The target, a MORN repeat protein from Paramecium: MNQLLGIKNNTKIEHGFTVEETQNGVAQGNYEYGKKVGKWTFKYHDRIEEGEFNGKYKVGEWIIQNHVEDLQYIGLYDDKNFKTGDWMVCNNQQSETYIRRTYKRGIVVSEKKIERLQLSTIQIKNG

The starting design, a 65-residue minibinder: MTKAEAFDRIVELIRRQLAMGNGDNDELMQFAAQHFPELTGKPATEDDLDKLPEILLEAKEEAQQ

The site spanned strands and loops of the target, where hydrophobic Phe82 and Ile107 lay among basic Lys80, Lys83, Lys104 and Arg105. The binder met it with helices 2 and 3, while the loop before helix 2 approached target Glu49.

All structures and effects were computed rather than measured, by comparing predicted interfaces. Each candidate made changes to the incumbent, the best binder so far.

## Candidate 1

Glu5Gln/Asp50Tyr was tried, and predicted binding dropped. Glu5 in helix 1 had no steady target contact, but Asp50 in helix 3 had formed a salt bridge with target Arg105. Losing that charge pair may have mattered, although the candidate could not be placed reliably.

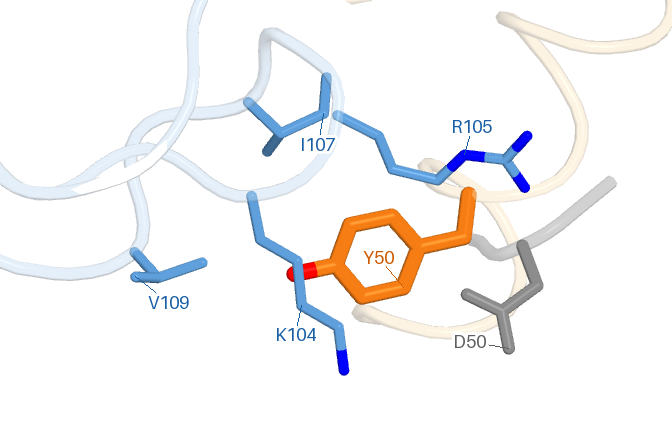
Asp50Tyr, old side chain gray and new orange, with target Lys104, Arg105, Ile107 and Val109 in blue. Throughout, dashed lines are the polar contacts of just the one model drawn; the text goes by what most predictions agree on, which may be fewer bonds.

## Candidate 2

Under Asp24Phe/Pro53Asn/Leu57Glu, modelled affinity moved sharply downward. Loop residue Asp24 had sat near target Glu49, while Pro53 and Leu57 in helix 3 had rested against target Phe82. Polar replacements plausibly suited that ring poorly, but no dependable pose emerged to show it.

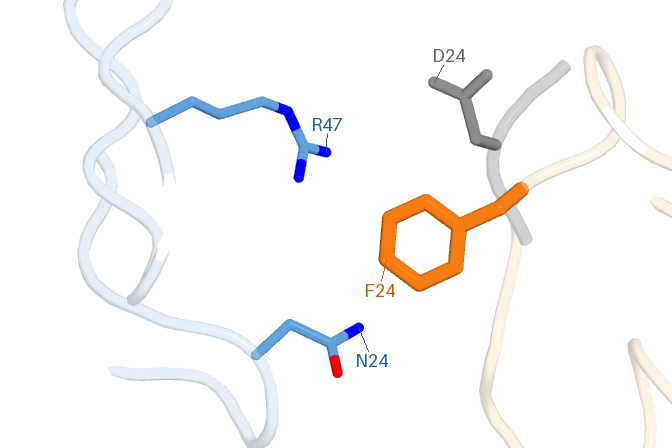
Asp24Phe, overlaid on the earlier pose, with target Asn24 and Arg47.

## Candidate 3

Glu27Asp/Pro53Ala had higher predicted affinity and became the incumbent. Position 27 in helix 2 made no steady contact either way. Ala53 kept target Phe82 but left Arg105, and binder Gly21, Asn25 and Glu61 gained polar contacts, though Gln30 lost one. Alanine generally suits a helix better than proline, but neither change was tested alone.

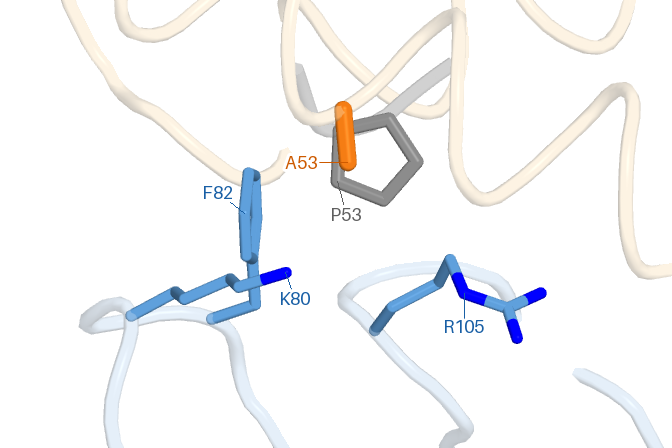
Pro53Ala with target Lys80, Phe82 and Arg105.

## Candidate 4

With Asp24Asn/Asn25Pro/Met29Ala swapped in, the binder ended up much weaker in prediction, without a reliable placement. In helix 2, Asn25 had hydrogen-bonded to the target backbone at Lys80 and Asn81, and Met29 had covered target Phe82, Arg105 and Ile107. Proline cannot donate such bonds, and alanine offers less surface.

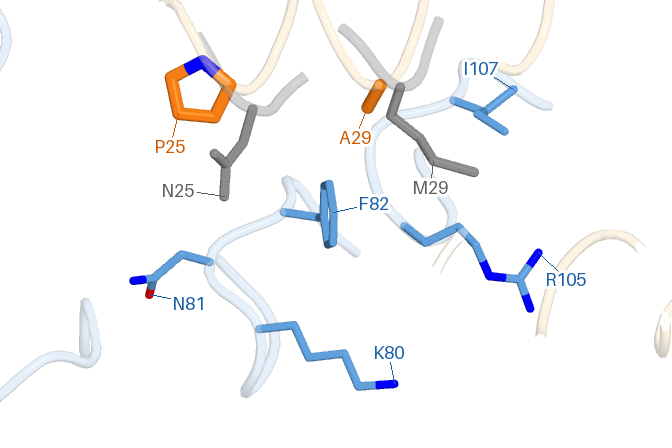
Asn25Pro and Met29Ala, overlaid on the earlier pose, with target Lys80, Asn81, Phe82, Arg105 and Ile107.

## Candidate 5

On trying Gly23Asp/Asp24Asn/Met29Ala, computed binding fell. Asp23 found no steady partner, while binder Asn24 replaced a like-charge encounter with hydrogen bonds to target Tyr44 and Glu49. However, Ala29 only grazed the methionine's former partners, and binder Glu46 lost its bridge to target Arg105. These losses perhaps outweighed the new bonds.

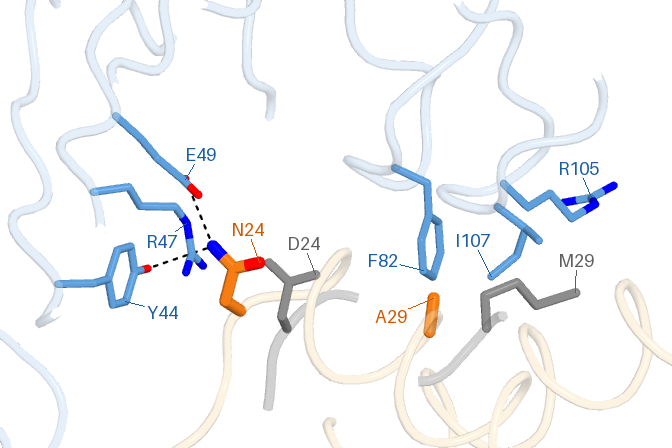
Met29Ala and Asp24Asn with target Tyr44, Glu49, Phe82, Arg105 and Ile107.

## Candidate 6

Under Asp26Ser/Asp50Glu, predicted affinity hardly moved, and the incumbent stayed. Ser26 in helix 2 gave up a salt bridge to target Lys83 but still bonded to its backbone. Glu50 preserved the bridge to target Arg105, and gains and losses elsewhere apparently balanced.

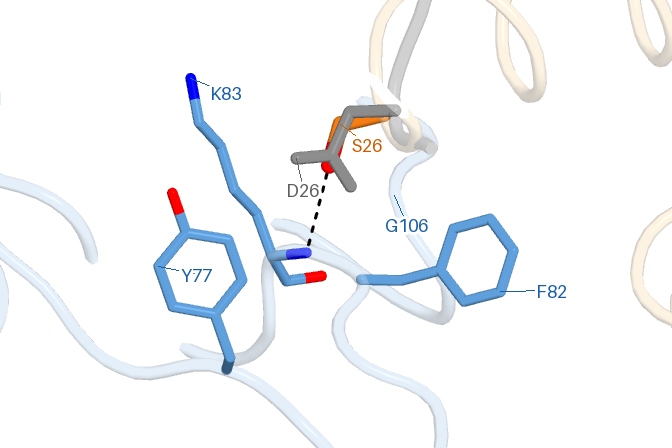
Asp26Ser with target Tyr77, Phe82, Lys83 and Gly106.

## Candidate 7

Ala4Asp/Gly23Asp showed higher modelled affinity than the incumbent and replaced it. Position 4 in helix 1 stayed out of the interface, whereas Asp23 gave the loop a hydrogen bond to target Asn24 that glycine had lacked. That bond was the more visible explanation, though it was not isolated.

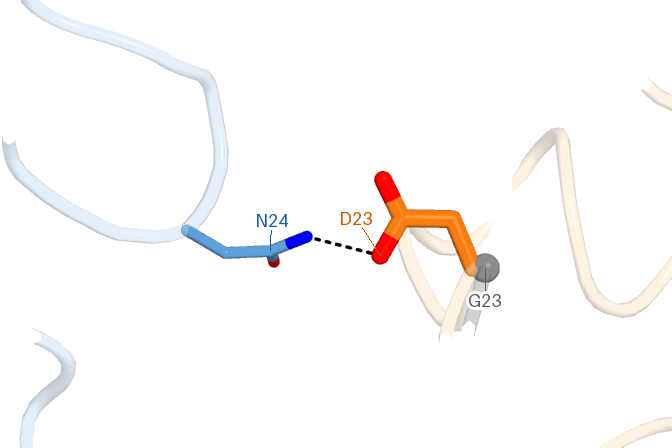
Gly23Asp with target Asn24.

## Candidate 8

Swapping in Asp24Asn/Asn25Pro/Asp47Ala gave a weaker predicted binder. Binder Asn24 merely brushed target Arg47 and Glu49, and position 47 in helix 3 remained without a partner. Pro25 still lay against target Phe82 but lost the bonds to the Lys80 and Asn81 backbone, a likely cost.

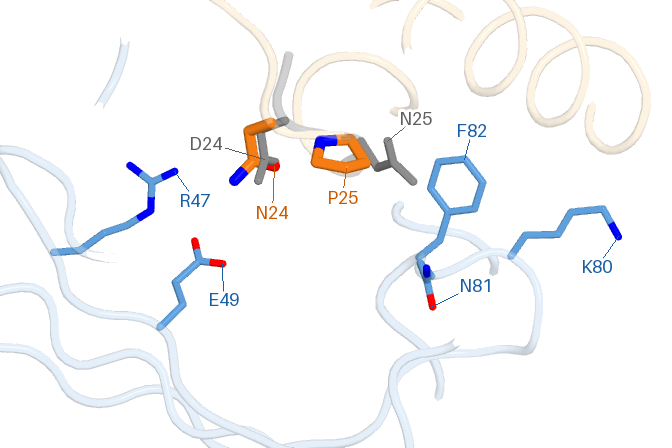
Asn25Pro and Asp24Asn with target Arg47, Glu49, Lys80, Asn81 and Phe82.

## Candidate 9

Asp26Ser/Lys60Ala was tried, and binding declined in the model. Ser26 kept its bond to the target Lys83 backbone but lost the salt bridge, and binder Leu49 slipped off target Ile107. Position 60 in helix 3 had no steady contact before or after, leaving its role unexplained.

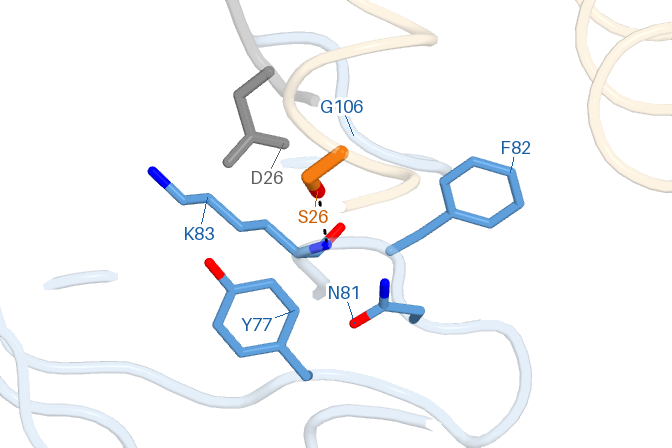
Asp26Ser with target Asn81, Lys83 and Gly106.

## Candidate 10

Under Leu57Met/Glu61Met, expected affinity fell steeply. In helix 3, Met57 held target Phe82 but lost Lys80, and Met61 could not replace the glutamate's salt bridge to target Lys56. Together these losses probably loosened this end of the helix.

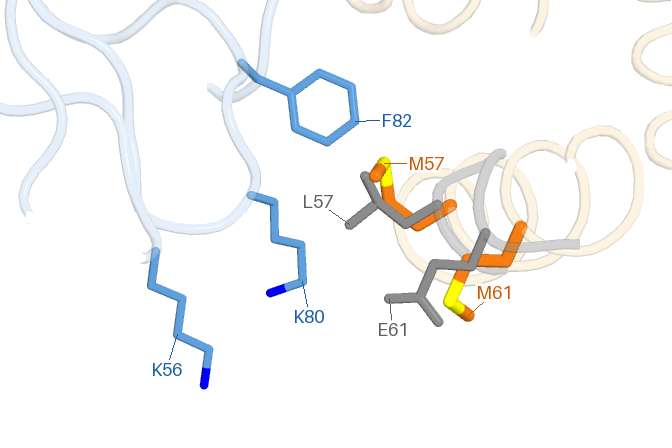
Leu57Met and Glu61Met with target Lys56, Lys80 and Phe82.

## Candidate 11

For Glu46Pro/Asp50Asn/Leu57Val, predicted affinity was far lower than the incumbent's. Val57 retained the leucine's partners, but helix 3 lost the bridges from Glu46 to target Lys104 and Arg105, and from Asp50 to Arg105. Removing both acids facing this basic patch was a plausible cause.

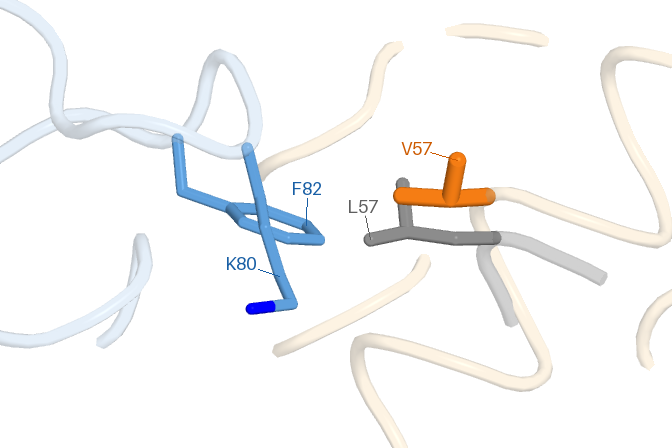
Leu57Val with target Lys80 and Phe82.

## Candidate 12

With Asp24Asn/Asp26Ser/Leu56Val, the binder ended up stronger in prediction and became the incumbent. Binder Asn24 hydrogen-bonded to target Glu49, where aspartate had faced a like charge. Ser26 kept the target Lys83 backbone bond, Val56 in helix 3 stayed on target Phe82, and binder Asp27 gained a bridge to target Arg47. Relief of repulsion may have contributed, although Asp24Asn had also appeared in losing combinations.

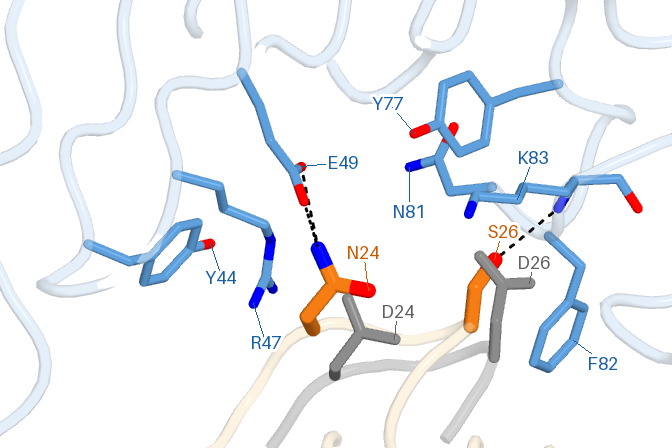
Asp26Ser and Asp24Asn with target Arg47, Glu49 and Lys83.

## Candidate 13

When Leu49Ile/Asp50Glu was tried, modelled binding dropped. Ile49 in helix 3 added contact with target Ile107, and Glu50 still paired with target Arg105. Binder Asn24, Asp27 and Glu46 lost polar contacts while Asn25 and Gln30 gained them, so the contacts gave no clear explanation.

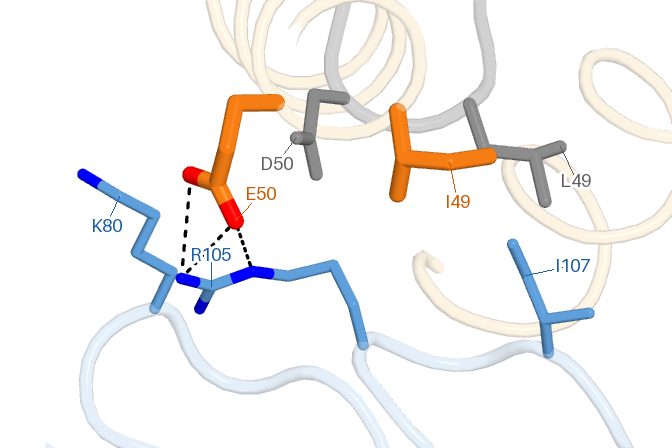
Leu49Ile and Asp50Glu with target Lys80, Arg105 and Ile107.

## Candidate 14

Under Ser26Ile/Leu49Glu/Leu57Phe, computed affinity moved far downward. Isoleucine lacked the hydroxyl that Ser26 had offered the target Lys83 backbone, while charge and bulk replaced the leucines lying against target Arg105 and Phe82, respectively. With no trustworthy pose, the cause remained uncertain.

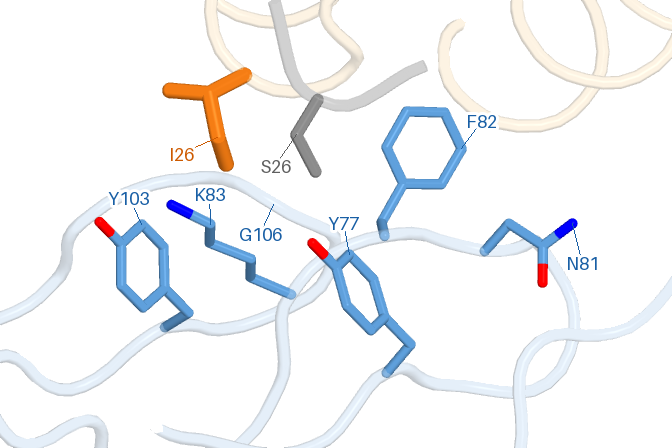
Ser26Ile with target Tyr77, Lys83, Tyr103 and Gly106.

## Candidate 15

Asp50Glu/Lys60Ala had much lower predicted affinity than the incumbent. Glu50 scarcely met target Arg105, the aspartate's salt-bridge partner, and position 60 again made no steady contact. The longer acid may have fitted poorly here, but it had kept that bridge in other candidates, so length alone was an incomplete explanation.

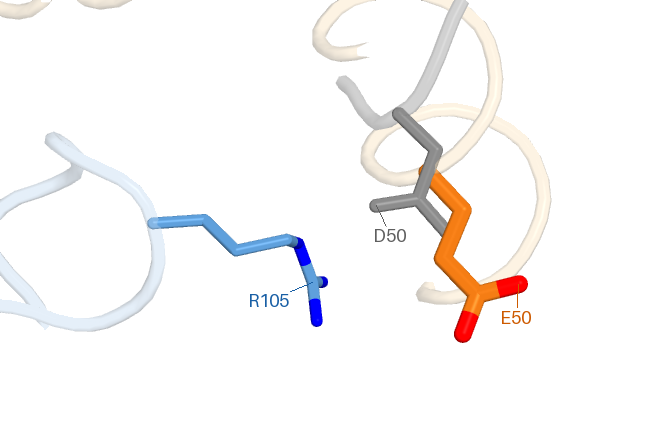
Asp50Glu with target Arg105.

## Candidate 16

Swapping in Met29Ala/Glu46Asp/Leu49Ile produced a stronger predicted binder, the new incumbent. Ala29 left target Arg105 and settled against Phe82, Gly106 and Ile107, while Ile49 moved from target Arg105 to Lys104 and Ile107. Asp46 lost the glutamate's bridges, but binder Asp50 switched to target Lys104 and Gln30 regained a bond to the target Val108 backbone. Since Met29Ala and Leu49Ile had each featured in losses, the gain probably depended on joint repacking.

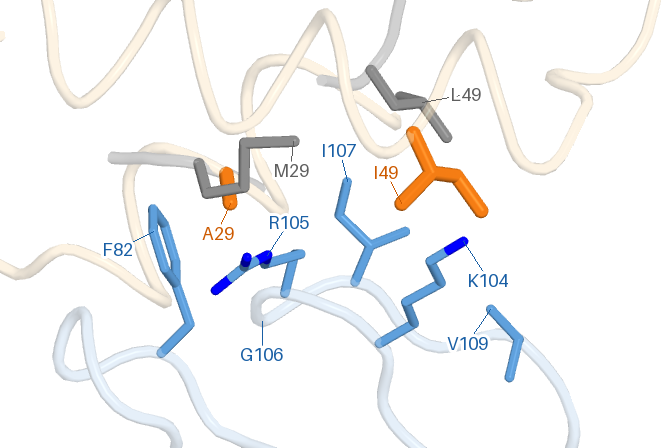
Met29Ala and Leu49Ile with target Phe82, Lys104, Arg105, Gly106 and Ile107.

## Candidate 17

Ser26Gly/Leu57Ile was tried, and predicted binding fell sharply. Ile57 kept the leucine's partners, but Gly26 lost both the hydrogen bond and the packing with target Lys83. Binder Ala29 and Gln30 also released target Ile107 and Val108, suggesting that flexible glycine had unsettled helix 2.

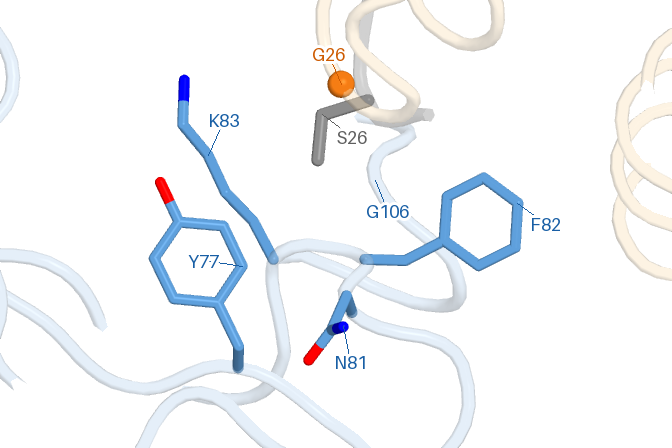
Ser26Gly with target Phe82, Lys83 and Gly106.

## Candidate 18

Under Gly21Tyr/Asp23Tyr/Gln30Leu, modelled affinity moved steeply downward. In the loop, Tyr21 lay against target Gln23 and Asn24 in place of glycine's backbone hydrogen bonds, and Tyr23 lost an already faint contact. Leu30 in helix 2 could not reproduce the bond to the target Val108 backbone. Added hydrophobic surface seemed a poor substitute for those bonds.

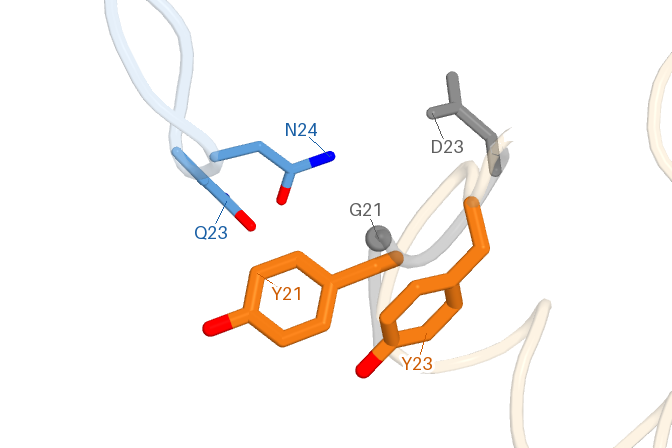
Gly21Tyr and Asp23Tyr with target Gln23 and Asn24.

## What the target favored

Candidate 16 was the best overall, with far stronger predicted binding than the start and a confidently modelled interface. It carried Ala4Asp/Gly23Asp/Asp24Asn/Asp26Ser/Glu27Asp/Met29Ala/Glu46Asp/Leu49Ile/Pro53Ala/Leu56Val.

Its sequence: MTKDEAFDRIVELIRRQLAMGNDNNSDLAQFAAQHFPELTGKPATDDDIDKLAEIVLEAKEEAQQ

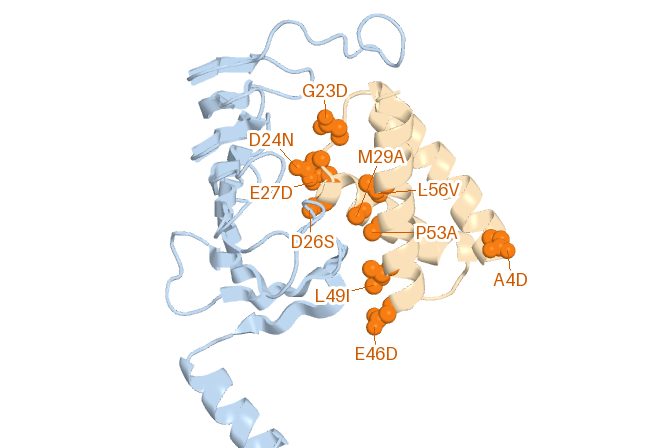
The final complex, target pale blue and binder pale orange, with side chains that differ from the start as orange spheres.

The predictions favored small or aliphatic side chains over the target's hydrophobic residues. Binder Ala29, Ala53, Val56 and Leu57 gathered around target Phe82, while Ala29, Ala33, Ile49 and Leu52 covered target Ile107. Alanine at 29 and isoleucine at 49 succeeded only together, alongside Asp46.

Around this core, they favored hydrogen bonds from binder Asn25, Ser26 and Gln30 to the target backbone at Lys80, Lys83 and Val108, and from the Gly21 backbone to target Gln23 and Asn24. Acids suited binder positions 27 and 50, opposite target Arg47 and Lys104, while a neutral amide at 24 avoided a like charge near target Glu49.

The predictions disfavored proline at binder position 25, glycine or isoleucine at 26, and aromatic residues in the loop. Every candidate that replaced Leu57 or Lys60 fared worse, and none that replaced Asp50 improved. Because the changes always came in groups, these preferences applied to combinations and were less certain for any single residue.